Client: What is the target, and where does the binder sit?

Consultant: It is adenosylcobinamide kinase from Eubacteriales, possibly just one domain of it. A nanobody is modelled against a patch of loops and the neighbouring helices and strands. The structures and binding outcomes here are all predictions, with no experimental measurements behind them.

Client: Here is the target sequence: MILIIGGAYCGKENFAREYFSVHPVDCTPEEALNAPAILNLHEILWTILELGESTDAYIEQLIMQNPEAVILCDEIGMGVVPVDCLERLWREATGRACYELAKNAEKVIRVVCGIPVFLKD

And the starting nanobody: QVQLQESGGGLVQPGGSLRLSCAASGSISGISVMGWYRQVPGKERELVATINSKDGTYFADSARGRFTISRGNAKNTVYLQMNNLKPEDTAVYYCWSRTRDYEYYGTWGQGTQVTVSS

Here is the predicted structure of the unmutated complex.
Amino acid sequence: MILIIGGAYCGKENFAREYFSVHPVDCTPEEALNAPAILNLHEILWTILELGESTDAYIEQLIMQNPEAVILCDEIGMGVVPVDCLERLWREATGRACYELAKNAEKVIRVVCGIPVFLKD
Amino acid sequence: QVQLQESGGGLVQPGGSLRLSCAASGSISGISVMGWYRQVPGKERELVATINSKDGTYFADSARGRFTISRGNAKNTVYLQMNNLKPEDTAVYYCWSRTRDYEYYGTWGQGTQVTVSS
């Protein structure tokens, strides 16, 4: 499993295509369980929360069913705490998801201005 | 190193079927994901289908319901069964694999032409 994090539009997708020869795809929660590369995990987590389902249970399932996935996720949760309850839950869920994925990943890469920083290698 | 060899491409009429095969050789013990991309001239390669080490399958929207992907008994071969082919499926089809041992490198086959025309 490979986790690639960074800000929106930081060059994560181009990095994955060039470095891992993989084309990340927009996935539904079900599609991501089998996809070779997942473009927007943070959006998948938003969908899970809107459905009233457990993001922690979903991440456990993702790790088990798709151990080879290249996972791209925006870093969210910088700045002031959101007023909206769902946005707060999303910020927390994304942070926990990335924490659990990083424990199981072979590599964790942060892309900053198109420049990769290998956090776990 | 992993080398990929495709076979089974050709000319077929609309509504017809083809079966593509891909055989991997070399350092195959590290292969984690195998699958198929396709490319129409002047466009980017697009994902068609993949199968992971847990036999989980992924299909692009254009392939879902018409194509199936399977792994051979020796696990170094993958098959793409393409049914109900359409002119839009005309492309060069590339076998693709990713290995755990070569973190940089998805490996590409040479490609096999699939042409769907009446």
């Amino acid at each position: 499993m490979i986790l690639i994090i960074g800000g929106a539009y930081c060059g994560k997708e181009n990095f994955a295509r060039e470095y891992f020869s993989v084309h990340p795809v927009d996935c539904t929660p079900e599609e991501a369980l089998n996809a070779p590369a997942i473009l927007n995990l943070h959006e998948i987590l938003w969908t899970i929360l809107e459905l009233g389902e457990s993001t922690d249970a979903y991440i456990e399932q993702l790790i088990m069913q798709n151990p080879e996935a290249v996972i791209l996720c925006d870093e969210i949760g910088m700045g002031v705490v959101p007023v909206d309850c769902l946005e707060r839950l999303w910020r927390e869920a994304t942070g926990r998801a990335c924490y659990e994925l990083a424990k199981n990943a072979e590599k964790v890469i942060r892309v900053v201005c198109g420049i990769p920083v290998f956090l776990k290698d | 190193q992993v080398q990929l060899q495709e076979s089974g491409g050709g000319l077929v009429q609309p509504g017809g079927s083809l079966r593509l095969s891909c055989a991997a050789s070399g350092s195959i013990s590290g292969i984690s994901v195998m699958g198929w991309y396709r490319q129409v001239p002047g466009k980017e390669r697009e994902l068609v289908a993949t199968i992971n080490s847990k036999d989980g399958t992924y299909f692009a929207d254009s392939a879902r319901g018409r194509f199936t992907i399977s792994r051979g008994n020796a696990k170094n071969t993958v098959y793409l069964q393409m049914n109900n082919l359409k002119p839009e499926d005309t492309a060069v089809y590339y076998c693709w694999s990713r290995t755990r041992d070569y973190e940089y490198y998805g490996t590409w086959g040479q490609g096999t032409q699939v042409t769907v025309s009446s």

What holds them together?

Consultant: Numbering runs sequentially along each chain, without an antibody scheme. Target Glu68 is surrounded by binder Ser32 and Val33 from CDR1, Ser53 from CDR2, and Arg98 and Arg100 from CDR3. Binder Leu47, Thr50, Tyr58 and Trp96 gather around target Pro36. In the framework, Tyr37 and Arg45 hydrogen-bond to target His23, while Glu44 and Arg64 form salt bridges with target Arg17 and Glu31, respectively.

Client: What happens with Arg100Gln and Gly106His, both in CDR3?

Consultant: Predicted affinity falls sharply from the start. Binder Arg100 pairs with target Glu68, and Gly106 grazes target Phe20 and Ser21. Glutamine removes the charge and histidine adds bulk, but the candidate has no reliable pose to show which matters.

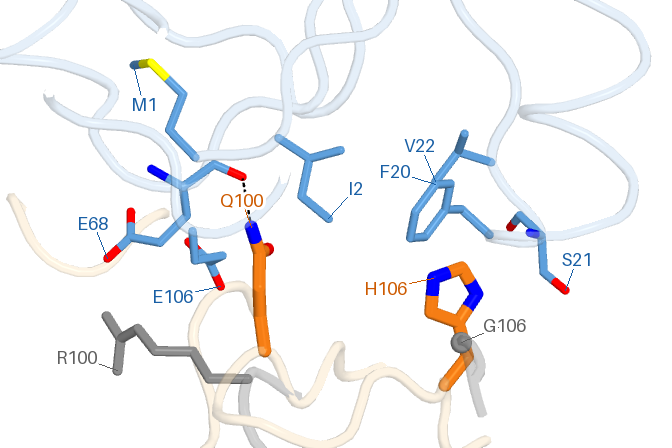
Arg100Gln and Gly106His near target Phe20, Ser21 and Glu68, with old side chains gray, new ones orange and target residues blue. Throughout, dashed lines are the polar contacts of just the one model drawn; some don't hold up in repeat predictions, and the text doesn't count them.

Client: How about Gly56Leu in CDR2 with Gly106Ala in CDR3?

Consultant: The pair is expected to reduce affinity greatly. Binder Gly56 lightly touches target Asn34, much as Gly106 does target Phe20 and Ser21. Either site may need glycine's small size or backbone freedom, though the new contacts are too uncertain to tell.

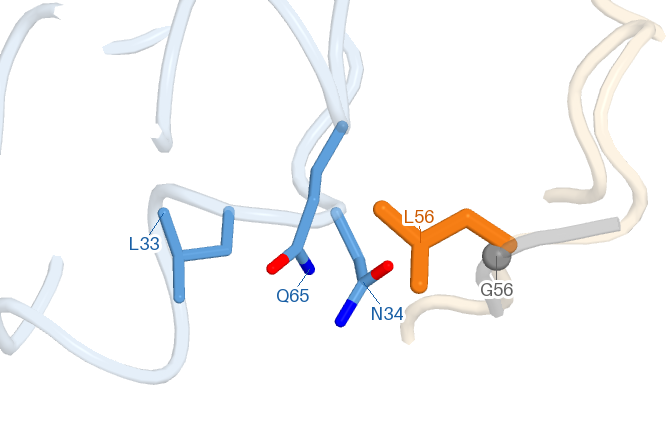
Gly56Leu, overlaid on the earlier design's pose, beside target Leu33, Asn34 and Gln65.

Client: And Arg100Ala with Tyr104Glu, within CDR3?

Consultant: Predicted affinity is about unchanged, so the start remains the running best. Alanine gives up the salt bridge to target Glu68, glutamate loses tyrosine's faint contact with target Tyr19 and Ser21, and neither finds a steady partner. That salt bridge appears dispensable.

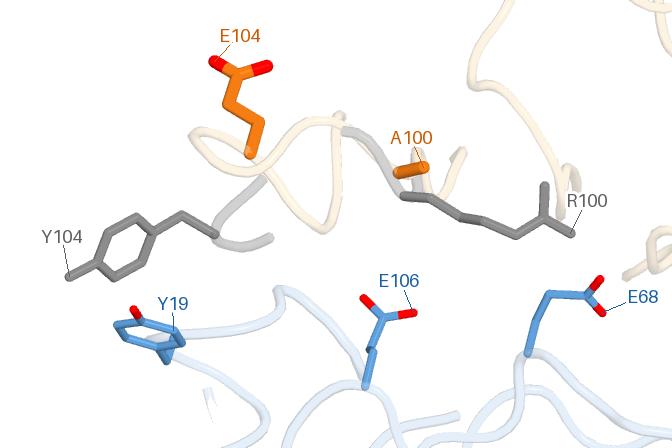
Arg100Ala and Tyr104Glu with target Tyr19, Glu68 and Glu106.

Client: What comes of Val33Thr in CDR1 with Arg100Asp in CDR3?

Consultant: Predicted affinity rises, and this candidate becomes the running best. Where valine rests against target Glu68, the similarly sized threonine offers it a hydrogen bond, and the backbone of binder Ser53 gains one too. Asp100 loses the salt bridge and has no steady contact. Better hydrogen bonding could explain the gain, but neither substitution is isolated.

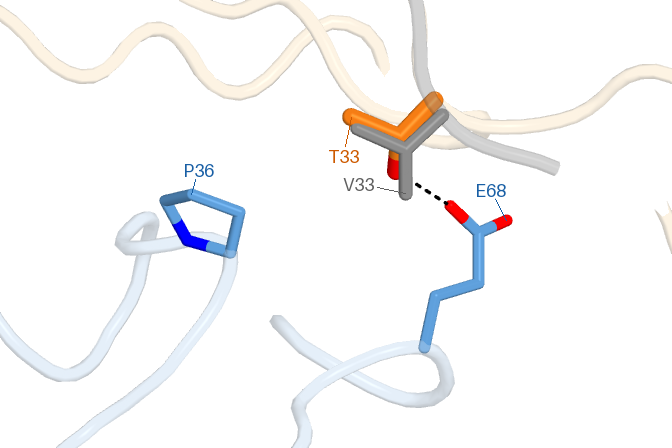
Val33Thr with target Pro36 and Glu68.

Client: What does Ser53Thr do in CDR2?

Consultant: It is expected to hurt. Threonine keeps serine's backbone and side-chain hydrogen bonds to target Glu68 and adds packing against it, while binder Leu47 gains contact with target Val25. These contacts do not explain the decline, and serine stays.

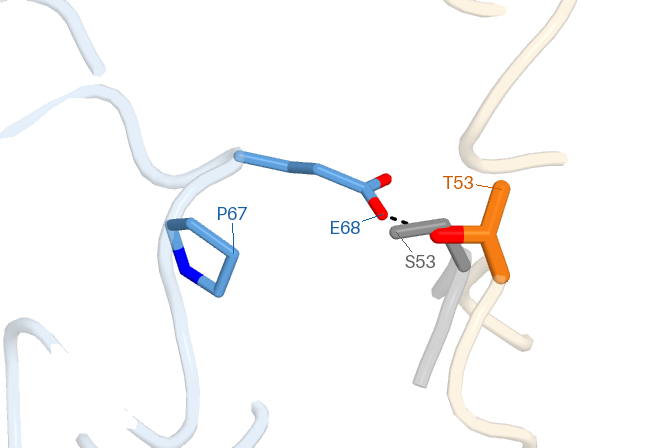
Ser53Thr beside target Pro67 and Glu68.

Client: What about Gly56Ala alone in CDR2?

Consultant: Predicted affinity is far lower. Glycine only brushes target Asn34, yet adding a methyl group leaves the binder without a dependable placement. The loop probably needs glycine's flexibility or lack of bulk, which would also fit the earlier leucine result.

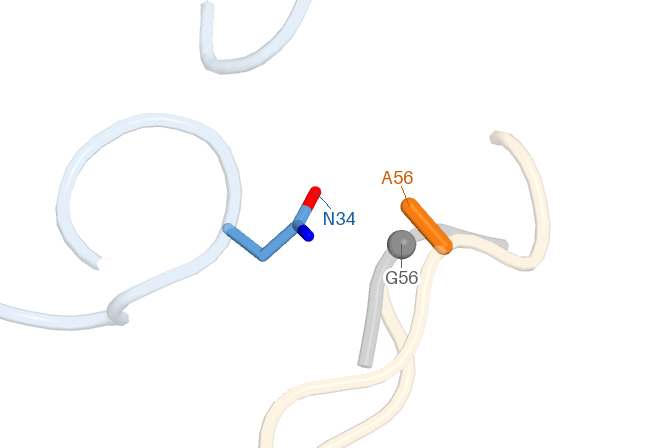
Gly56Ala next to target Asn34.

Client: How does Tyr58Trp fare, also in CDR2?

Consultant: It is expected to reduce affinity. Tyrosine lies across target Val25, Glu31, Asn34, Ala35 and Pro36. Tryptophan keeps those contacts except Glu31, suggesting that the smaller, hydroxyl-bearing ring better suits this nonpolar patch with a polar edge.

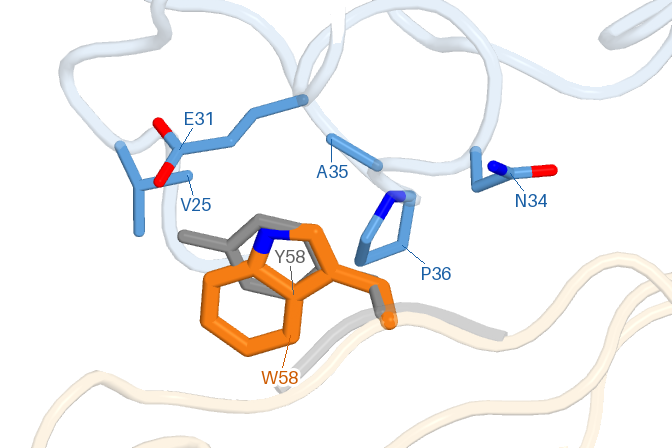
Tyr58Trp with target Val25, Glu31, Asn34, Ala35 and Pro36.

Client: And Tyr105Phe with Gly106Ser in CDR3?

Consultant: Predicted affinity falls steeply. In the running best, Tyr105 leans on target Phe20 and Lys107, and Gly106 skims target Phe20 and Ser21. The candidate cannot be placed with confidence. Every replacement of Gly106 so far accompanies a large loss, which hints at tight space, but each comes with another substitution.

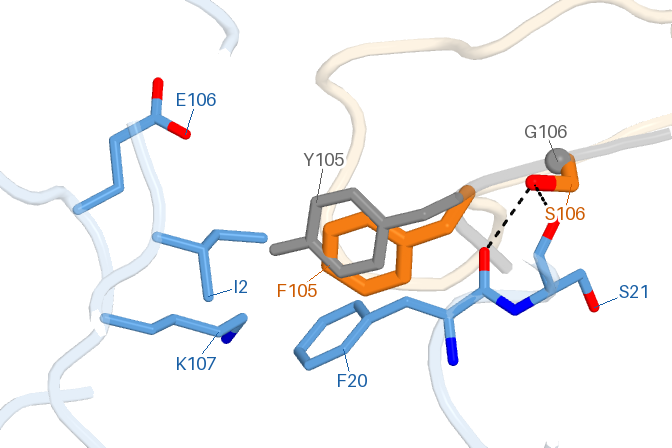
Tyr105Phe and Gly106Ser near target Phe20, Ser21 and Lys107.

Client: What about Ser53Asp in CDR2 with Tyr105Gly in CDR3?

Consultant: Together they are expected to hurt badly, and no trustworthy pose emerges. Aspartate would put a negative charge where serine hydrogen-bonds to target Glu68, while glycine removes the ring lying against target Phe20 and Lys107. Repulsion, lost packing or both could be responsible.

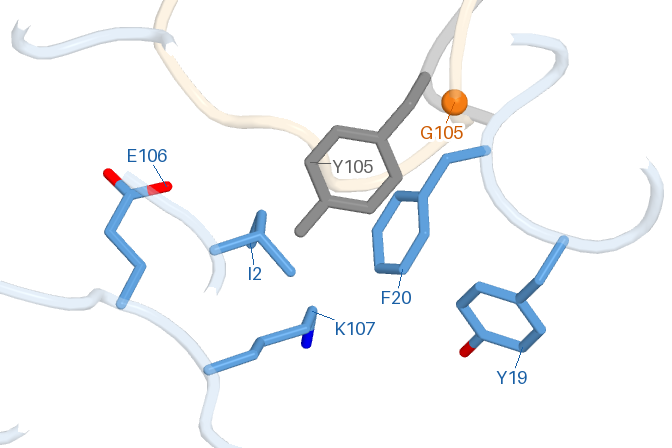
Tyr105Gly with target Ile2, Phe20 and Lys107.

Client: What follows from Thr33Val in CDR1 with Thr57Lys in CDR2?

Consultant: Predicted affinity is higher, and both substitutions enter the running best. The restored valine packs against target Glu68, which loses its hydrogen bonds from binder Thr33 and the Ser53 backbone. Lys57, like threonine before it, hardly touches target Asn34, while binder Asn52 gains a hydrogen bond to target Asn66. The contacts give no clear cause, but those extra bonds to Glu68 seem inessential.

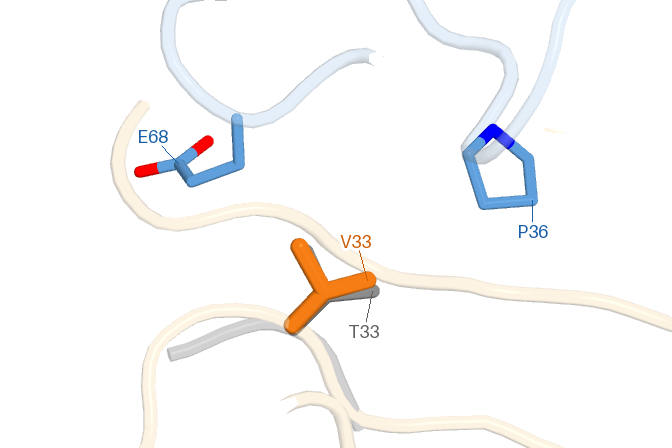
Thr33Val beside target Pro36 and Glu68.

Client: How do Arg98Leu and Tyr105Phe do in CDR3?

Consultant: They are expected to reduce affinity severely. Binder Arg98 lies against target Glu68, hydrogen-bonds to its backbone and forms a salt bridge with target Glu106. Binder Tyr105 now contacts target Ile2 and Phe20. Both substitutions strip away polar groups, but with the new pose uncertain, neither can be singled out.

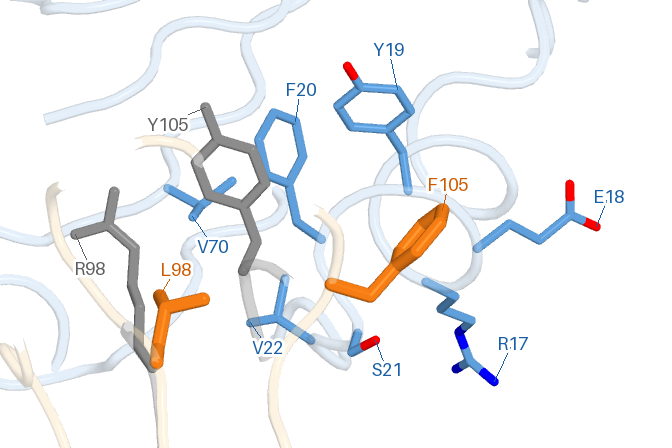
Arg98Leu and Tyr105Phe, overlaid on the earlier design's pose, near target Phe20, Val22 and Val70.

Client: And Arg98Trp by itself?

Consultant: It is expected to enhance affinity, and it is carried forward. Tryptophan trades arginine's contacts with target Glu68 and Glu106 for packing against target Ile2, Phe20, Val22 and Val70. Covering this hydrophobic patch with a broad ring plausibly outweighs the lost polar bonds.

The rest of the binder adjusts too. Tyr104 gains contact with target Ile2 and Glu106, Tyr105 eases off target Phe20, Asn52 loses its bond to target Asn66, and Asp100 now sits near the like-charged target Glu68.

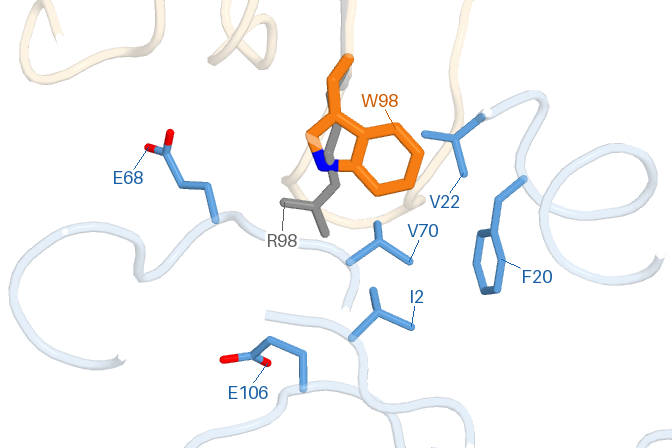
Arg98Trp with target Ile2, Phe20, Val22, Glu68, Val70 and Glu106.

Client: What about Asn52Met in CDR2 with Tyr105Phe in CDR3?

Consultant: Predicted affinity is much lower, with no convincing pose. Beforehand, Asn52 only grazes target Asn34, Asn66 and Glu68, and Tyr105 brushes target Phe20, so direct contacts explain little. Tyr105Phe recurs in large losses, so its hydroxyl may matter, but it never appears alone.

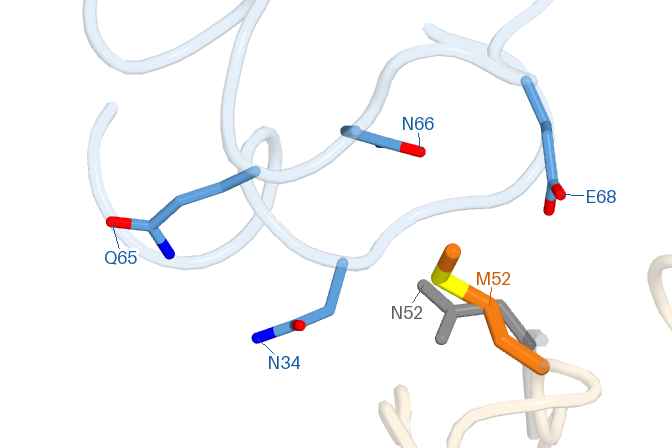
Asn52Met, overlaid on the earlier design's pose, among target Asn34, Gln65, Asn66 and Glu68.

Client: What does Asp100Gly do in CDR3?

Consultant: Predicted affinity holds roughly level, and the running best keeps aspartate. Glycine removes the negative charge near target Glu68 and makes no lasting contact. Any repulsion there seems mild, or its relief is offset by a looser loop.

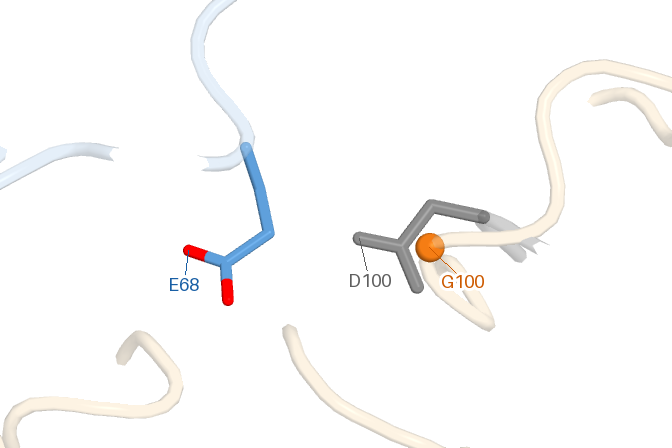
Asp100Gly near target Glu68.

Client: How about Tyr104Pro in the same loop?

Consultant: Predicted affinity falls a long way. In the running best, Tyr104 rests against target Ile2, Phe20, Glu106 and Lys107. Proline removes the aromatic surface and constrains the backbone, and either effect could explain why the candidate has no well-defined placement.

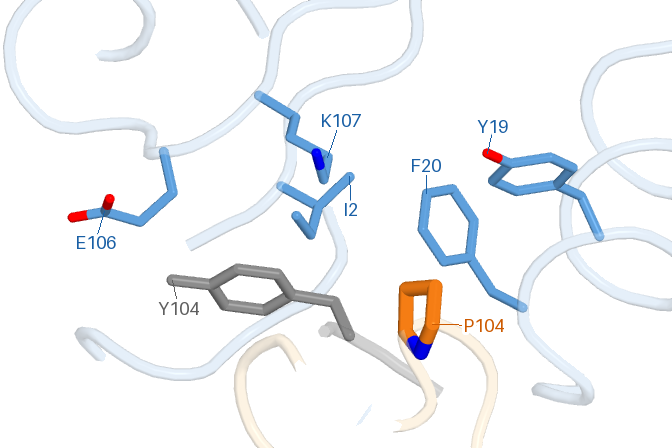
Tyr104Pro, overlaid on the earlier design's pose, with target Ile2, Phe20, Glu106 and Lys107.

Client: And Tyr104Phe?

Consultant: This too is expected to hurt greatly. Phenylalanine keeps the ring that meets target Ile2 and Phe20, yet the pose becomes unreliable. The missing hydroxyl may suit the charged edge formed by target Glu106 and Lys107, although no specific hydrogen bond is evident. Glutamate is tolerated here earlier, alongside Arg100Ala, perhaps because the position is hardly engaged in the starting design.

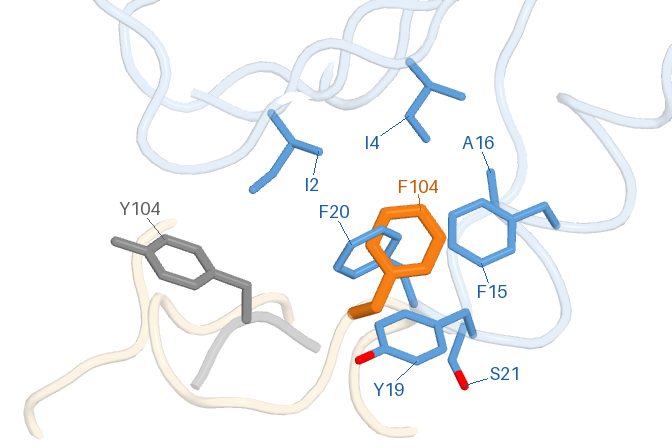
Tyr104Phe with target Ile2, Tyr19, Phe20 and Ser21.

Client: Which design is best overall?

Consultant: The one carrying Thr57Lys, Arg98Trp and Arg100Asp, with valine restored at position 33. Its predicted affinity is far higher than the start's, and its interface is modelled with confidence.

Its sequence is: QVQLQESGGGLVQPGGSLRLSCAASGSISGISVMGWYRQVPGKERELVATINSKDGKYFADSARGRFTISRGNAKNTVYLQMNNLKPEDTAVYYCWSWTDDYEYYGTWGQGTQVTVSS

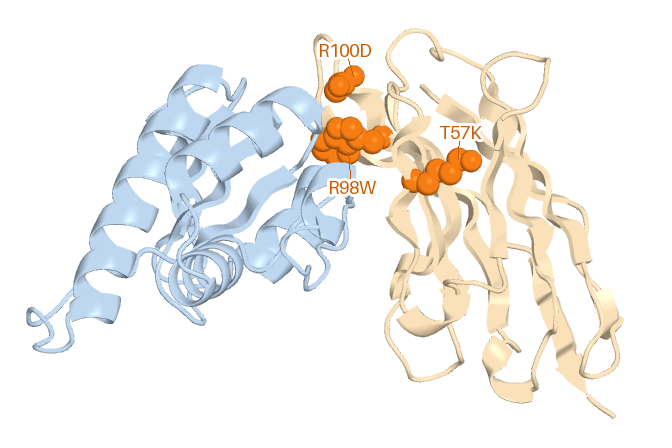
The whole final complex, with the target pale blue, the binder pale orange and side chains that differ from the start as orange spheres.

Client: So what does this target want from a binder?

Consultant: The predictions favor aromatic side chains over its nonpolar patches. Binder Trp98 covers target Ile2, Phe20, Val22 and Val70, with binder Tyr104 at that patch's charged edge, and binder Tyr58 spans target Val25 to Pro36. They also favor serine at binder position 53, hydrogen-bonding to target Glu68, and glycine at 56.

Other binder contacts persist without being tested: Trp96 against target Val22 and Pro36, Tyr37 and Arg45 at target His23, and the salt bridges from Glu44 and Arg64. Binder position 100 does not appear to need a positive charge.

In the binder, the predictions argue against adding a side chain at 56 and against the seemingly mild Ser53Thr, Tyr58Trp and Tyr104Phe. Less firmly, since the evidence comes from paired substitutions, they favor keeping Asn52, Tyr105 and Gly106, whose backbone hydrogen-bonds to that of target Phe20 in the final design.